Scientist: The target is the universal stress protein UspA from Nitrosococcus: MSAEFKIIIVPIDGSESSQRAARFGDSLAKATGRKMRFLYVFPATPNEVVGMSQLSREDIERAKEESARRALDKAHRAIGDPEREIEEQVLFGDPAEEIIRYIDYLAEQSEQPLVVMGRRGLSRIESLLLGSVSEKVIRYANGAVTIVQ

The starting minibinder is: MEEISFGGITFVAEKAKNGKGKLVVVVPEDATEEQLRLLMEFLDRFPVKGPSDEAFEELMELIEELE

Colleague: Every structure and binding outcome here is predicted, not measured.

Scientist: Would V24A/P47K, in the binder's third strand and first helix, be predicted to mature affinity? Neither residue has dependable contacts, since the starting design has no reliable docking.

Colleague: No, predicted affinity stays about flat. Docking remains uncertain, and the start remains our baseline.

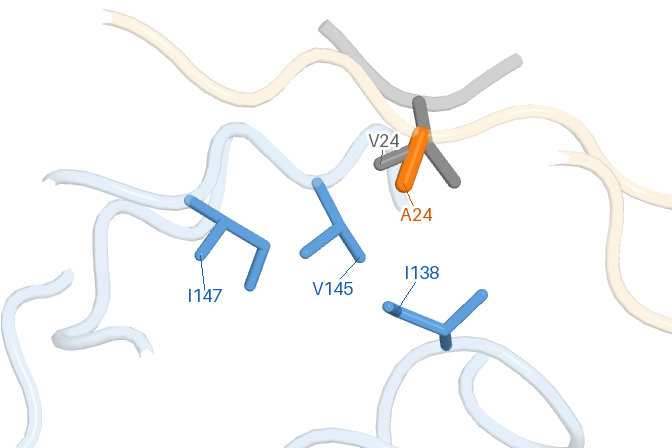
V24A near target I138, V145 and I147, with the old side chain gray, the new orange and the target blue. Only one of the repeated predictions is pictured each time, with dashes for its possible hydrogen bonds; some don't hold up in repeat predictions, and the text doesn't count them.

Scientist: Is K22E/V24I/P28V, in that strand and the following loop, worth pursuing? Again, there are no trustworthy contacts.

Colleague: No, it's predicted to bind worse. Without a settled placement, I can't say why.

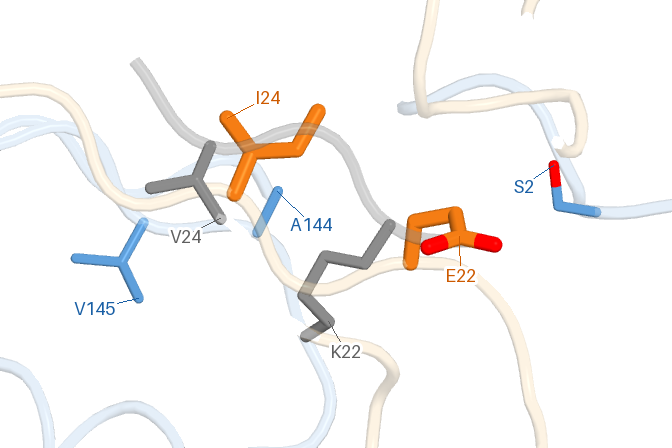
K22E and V24I near target S2, A144 and V145, with the old binder superimposed on the new pose.

Scientist: How's binding affected by V27A/P47Q, also at positions without defined contacts?

Colleague: Positively, in the prediction, making this the baseline. A27 rests on target F24 and forms backbone hydrogen bonds with target I147 and Q149. Q47 meets target F5 and hydrogen-bonds to target Q112. Alanine may let the strands approach, and removing proline may help the helix, but the effects can't be separated.

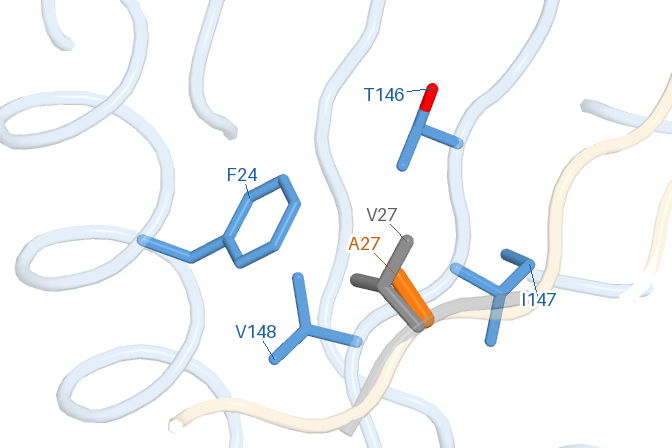
V27A beside target F24, T146, I147 and V148.

Scientist: Would L23E/R37K/V48I be expected to raise or lower binding? L23 pairs with target V145's backbone, R37 lies against target A31 and hydrogen-bonds to its backbone, and V48 touches target A3.

Colleague: Lower it, most likely. The docking becomes unreliable. Glutamate may disfavor the pairing strand, or lysine may miss arginine's hydrogen bond.

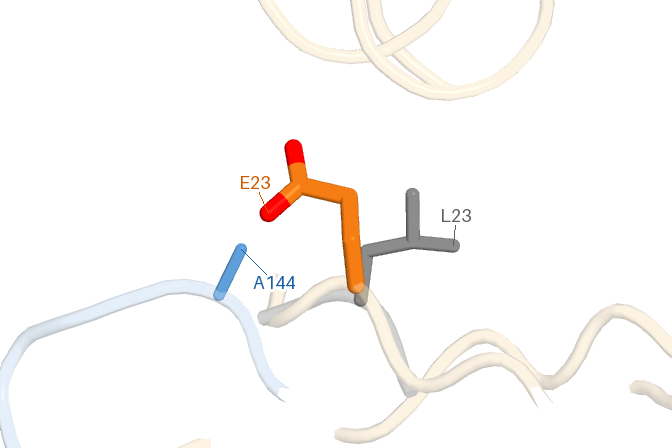
L23E beside target A144.

Scientist: In the model, does A27N/L39I tighten or loosen the complex? Both old residues lean on target F24.

Colleague: It loosens the modelled complex greatly, leaving no clear arrangement. Polar asparagine may fit poorly beside that ring, though isoleucine's branching could also matter.

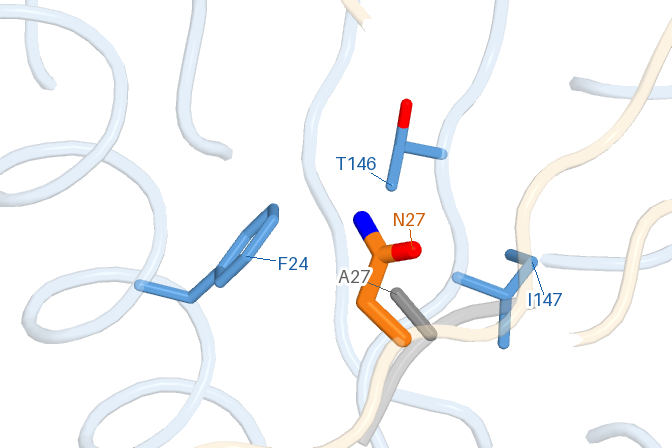
A27N beside target F24, T146 and I147.

Scientist: Would A16N/K17M/L23M mature affinity? A16, in the second strand, and loop residue K17 have no consistent partners; L23 pairs with target V145.

Colleague: No, computed affinity hardly moves, so the baseline stays. N16 finds no partner, M17 grazes target R139, and M23 keeps the pairing, which uses only backbone atoms.

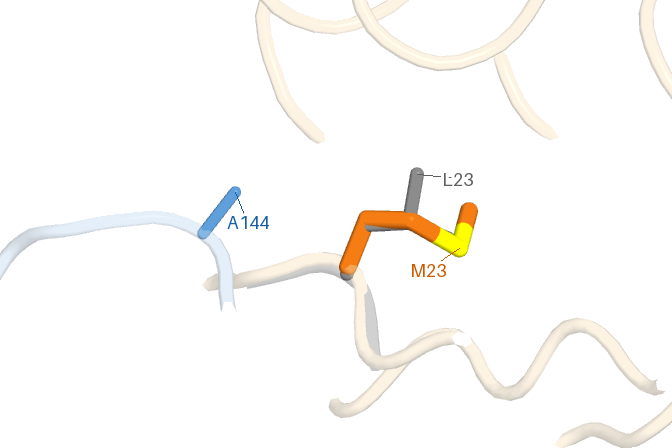
L23M beside target A144.

Scientist: Is K20S/E29M/L36R/R37Q worth pursuing? K20 brushes target N142, and E29 contacts target R20 and forms a salt bridge with target R23. L36 sits on target F24, S27 and L28, and R37 holds target A31.

Colleague: No, predicted binding is far worse, with no dependable docking. Removing a salt bridge and putting charge against a hydrophobic patch are both plausible causes.

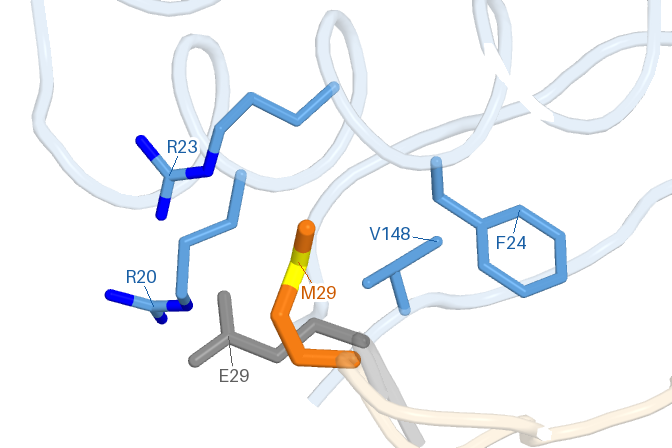
E29M among target R20, R23, F24 and V148.

Scientist: How's binding affected by K20E/G21F/L23M/V48A? K20 and G21 skim target N142 and G143, respectively; L23 pairs with target V145, and V48 touches target A3.

Colleague: Positively, by prediction, and all four carry forward. E20 and F21 have no lasting contacts, M23 keeps the pairing, and A48 only grazes target A3. Elsewhere, K17 reaches target Y140, K22 bonds to target V137's backbone, and E29 meets target V148, so the benefit may be indirect.

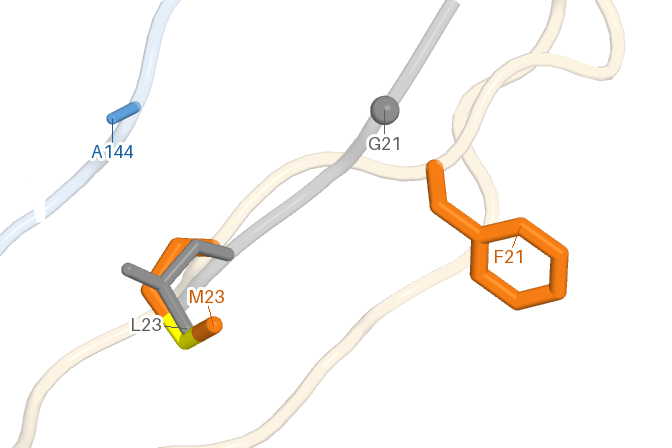
L23M and G21F near target A144.

Scientist: Should K22E/M40K/D44A raise or lower binding? K22 bonds to the backbone of target V137, I138 and A141. M40 nestles among target L28, T32, R34 and L114. D44, though near target E4's like charge, bonds to target F5's backbone and forms a salt bridge with target R34.

Colleague: Lower it sharply, the model suggests, and the placement turns uncertain. Glutamate can't donate lysine's hydrogen bonds, K40 brings charge into a partly hydrophobic pocket, and alanine can't form the salt bridge. Any could be responsible.

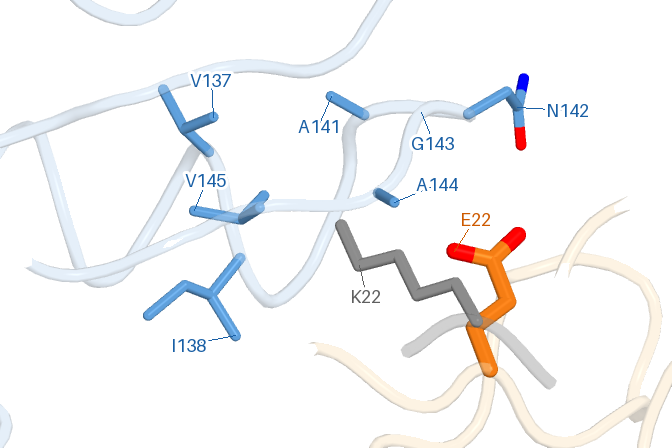
K22E near target V137, I138 and A141, with the variant superimposed on the earlier pose.

Scientist: Does L39K/D44F tighten or loosen the complex? L39 lightly touches target F24 and T146, while D44 engages target F5 and R34.

Colleague: The modelled complex loosens greatly and has no reliable geometry. Again, losing aspartate's polar bonds may hurt, as may lysine beside an aromatic ring.

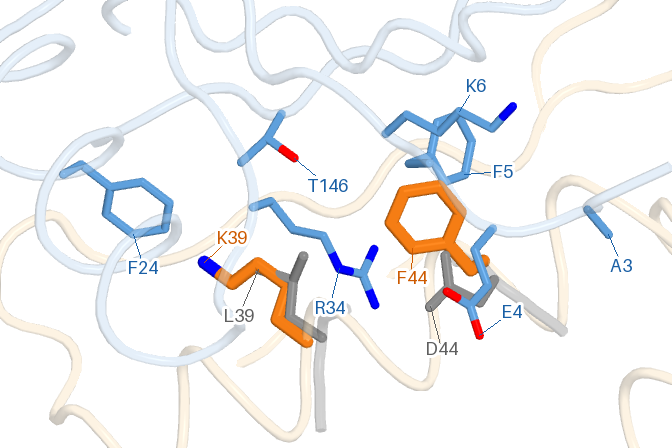
D44F and L39K near target F5, F24, R34 and T146, with the variant superimposed on the earlier pose.

Scientist: Would V24G/Q47I mature affinity? V24 rests on target I138; Q47 contacts target A3 and F5 and hydrogen-bonds to target Q112.

Colleague: No, predicted affinity erodes severely, and the docking is unresolved. Glycine removes packing and probably destabilizes the strand, while isoleucine can't supply glutamine's hydrogen bond.

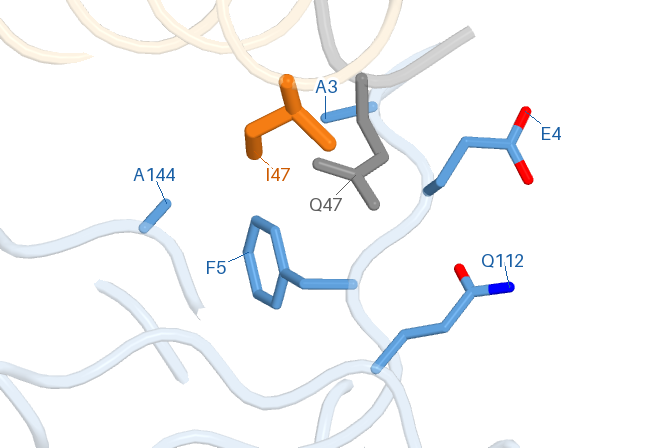
Q47I near target A3, F5 and Q112.

Scientist: Is A16N/L43V worth pursuing? A16 now grazes target R139, and helix residue L43 lies against target F5 and L114.

Colleague: Yes, it's predicted to bind better and becomes the baseline. N16 brushes target R139 and N142, and V43 retains only target F5. V12 gains target I125 and L39 settles onto target F24, while Q47 loses its bond to target Q112. The smaller valine may let the helix reseat, but the contacts give no clear explanation.

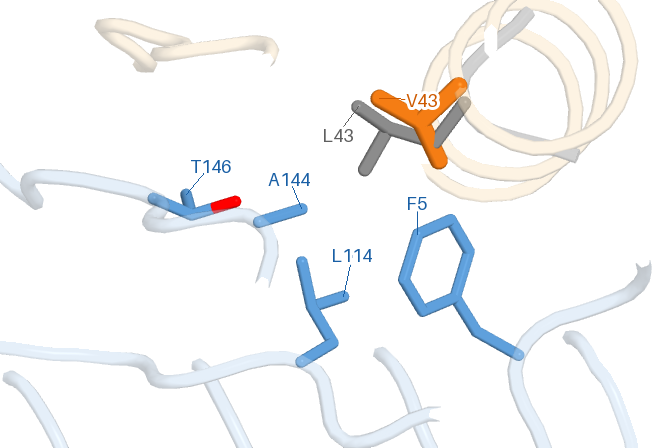
L43V near target F5, L114, A144 and T146.

Scientist: How's binding affected by M23N/R37G? M23 pairs with target V145, and R37 holds target A31.

Colleague: Very negatively, in the prediction. N23 loses the pairing and G37 loses contact. Despite some gains elsewhere, V25, L36 and M40 also lose packing. Asparagine tends to disfavor strands and glycine helices, so both binding elements may suffer.

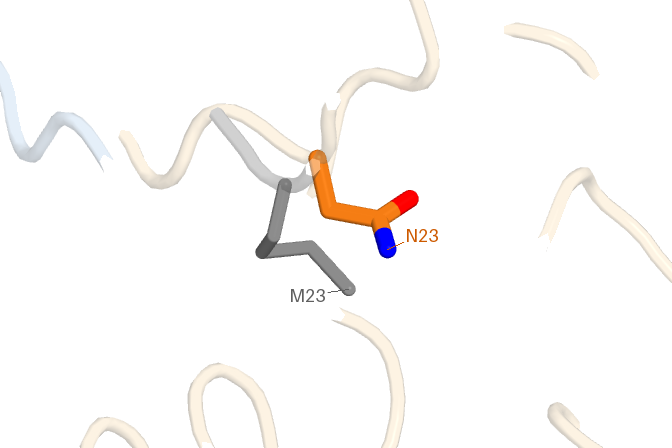
M23N, with no target residue near enough to show.

Scientist: Would K17M/N18R/V24I be expected to raise or lower binding? K17 rests on target Y140, its loop neighbor N18 has no regular partner, and V24 skims target I138 and V145.

Colleague: Raise it, most likely, giving a new baseline. M17 lies against target R139 and Y140, sharing a backbone hydrogen bond with the former. R18 forms a salt bridge with target D104 and bonds to target Y140's backbone. I24 presses on target I138. N16 gains bonds to the backbone of target Y140 and A141, while K22 gives up some bonds and V12 leaves target I125. Anchoring this loop probably helps, though no single replacement is isolated.

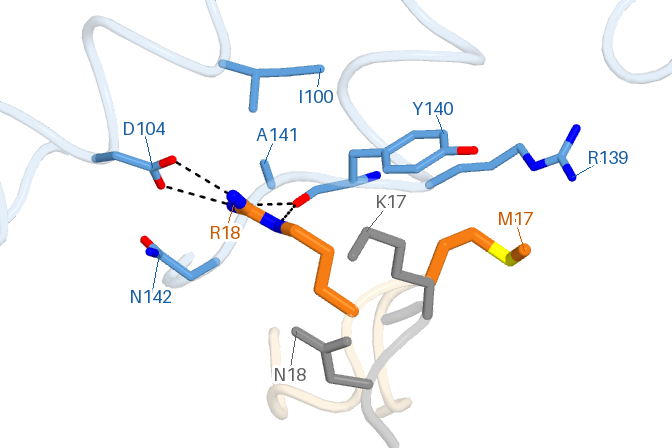
K17M and N18R near target D104, R139 and Y140.

Scientist: Does I24V/E29A tighten or loosen the complex? I24 contacts target I138, and E29 contacts target R20.

Colleague: It loosens the computed complex considerably. V24 still reaches target I138, but A29 only brushes target F24, V148 and Q149, and R37 and D44 lose contacts. Earlier baselines tolerated valine, so I suspect the loss of glutamate near the target's arginines.

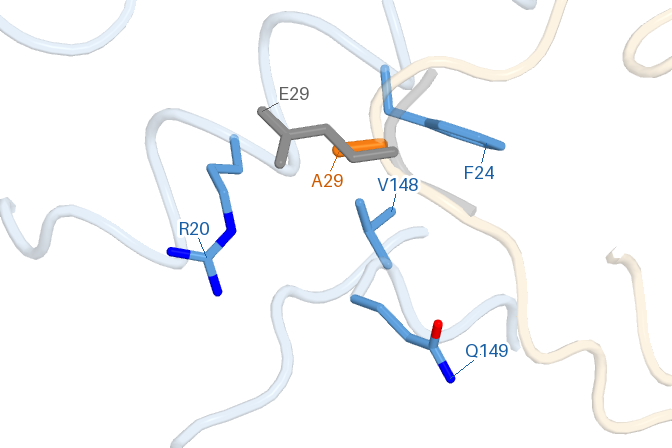
E29A near target R20, F24, V148 and Q149.

Scientist: Would F11Y/A13N/E20R mature affinity? Second-strand residues F11 and A13 have no steady partners, and E20 skims target Y140 and N142.

Colleague: Yes, predicted affinity improves, and all three join the baseline. Y11 and N13 still make no steady contact. R20 lies against target N142, and N16 gains a hydrogen bond to that residue, though N16 and K22 lose some packing. Arginine may support the loop, but indirect effects from the others remain possible.

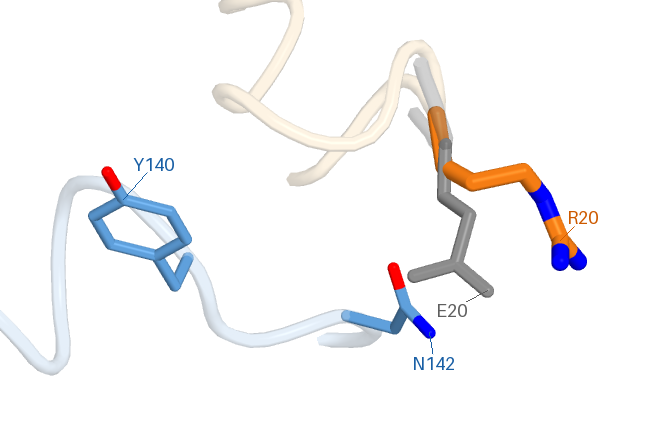
E20R beside target Y140 and N142.

Scientist: Is A27E/E41R worth pursuing? A27 touches target F24 and pairs with target I147 and Q149; helix residue E41 has no stable contact.

Colleague: No, it's predicted to bind far worse. Neither new residue holds the target, the binder shifts, and N16 trades its bonds with target Y140 and N142 for other contacts. Position 27 probably has little room for a larger, charged side chain.

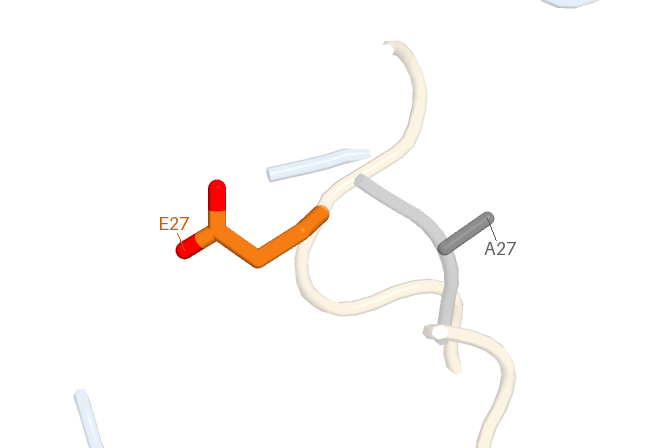
A27E, with the old binder superimposed on the new pose and no target residue near enough to show.

Scientist: Which design is best overall?

Colleague: The baseline that gained F11Y/A13N/E20R, with a confidently modelled interface and far better predicted binding than the start: MEEISFGGITYVNEKNMRGRFKMIVVAPEDATEEQLRLLMEFVDRFQAKGPSDEAFEELMELIEELE

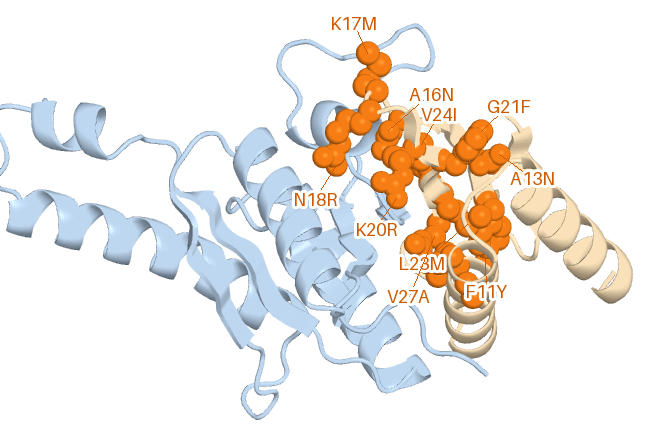
The final complex, with the target pale blue, the binder pale orange and side chains differing from the start as orange spheres.

Scientist: What does this target want from a binder?

Colleague: The predictions favor backbone pairing of binder M23, V25 and A27 along target G143 to Q149, with a small side chain at 27 and hydrophobic ones at 23 and 24. On the binder's helix, they favor nonpolar L36, L39, M40 and V43 against target F24, L28, L114 and F5. Polar anchors surround these: binder N16, R18 and K22 bond to the target's backbone from I138 to A141, R37 to target A31, and binder R18, E29 and D44 form salt bridges with target D104, R23 and R34, respectively.

Although the replacements all came in groups, the predictions argue against charge on the helix's hydrophobic face, polar residues at binder 23 or 27, glycine at 24 or 37, and removing the acids at 29 and 44.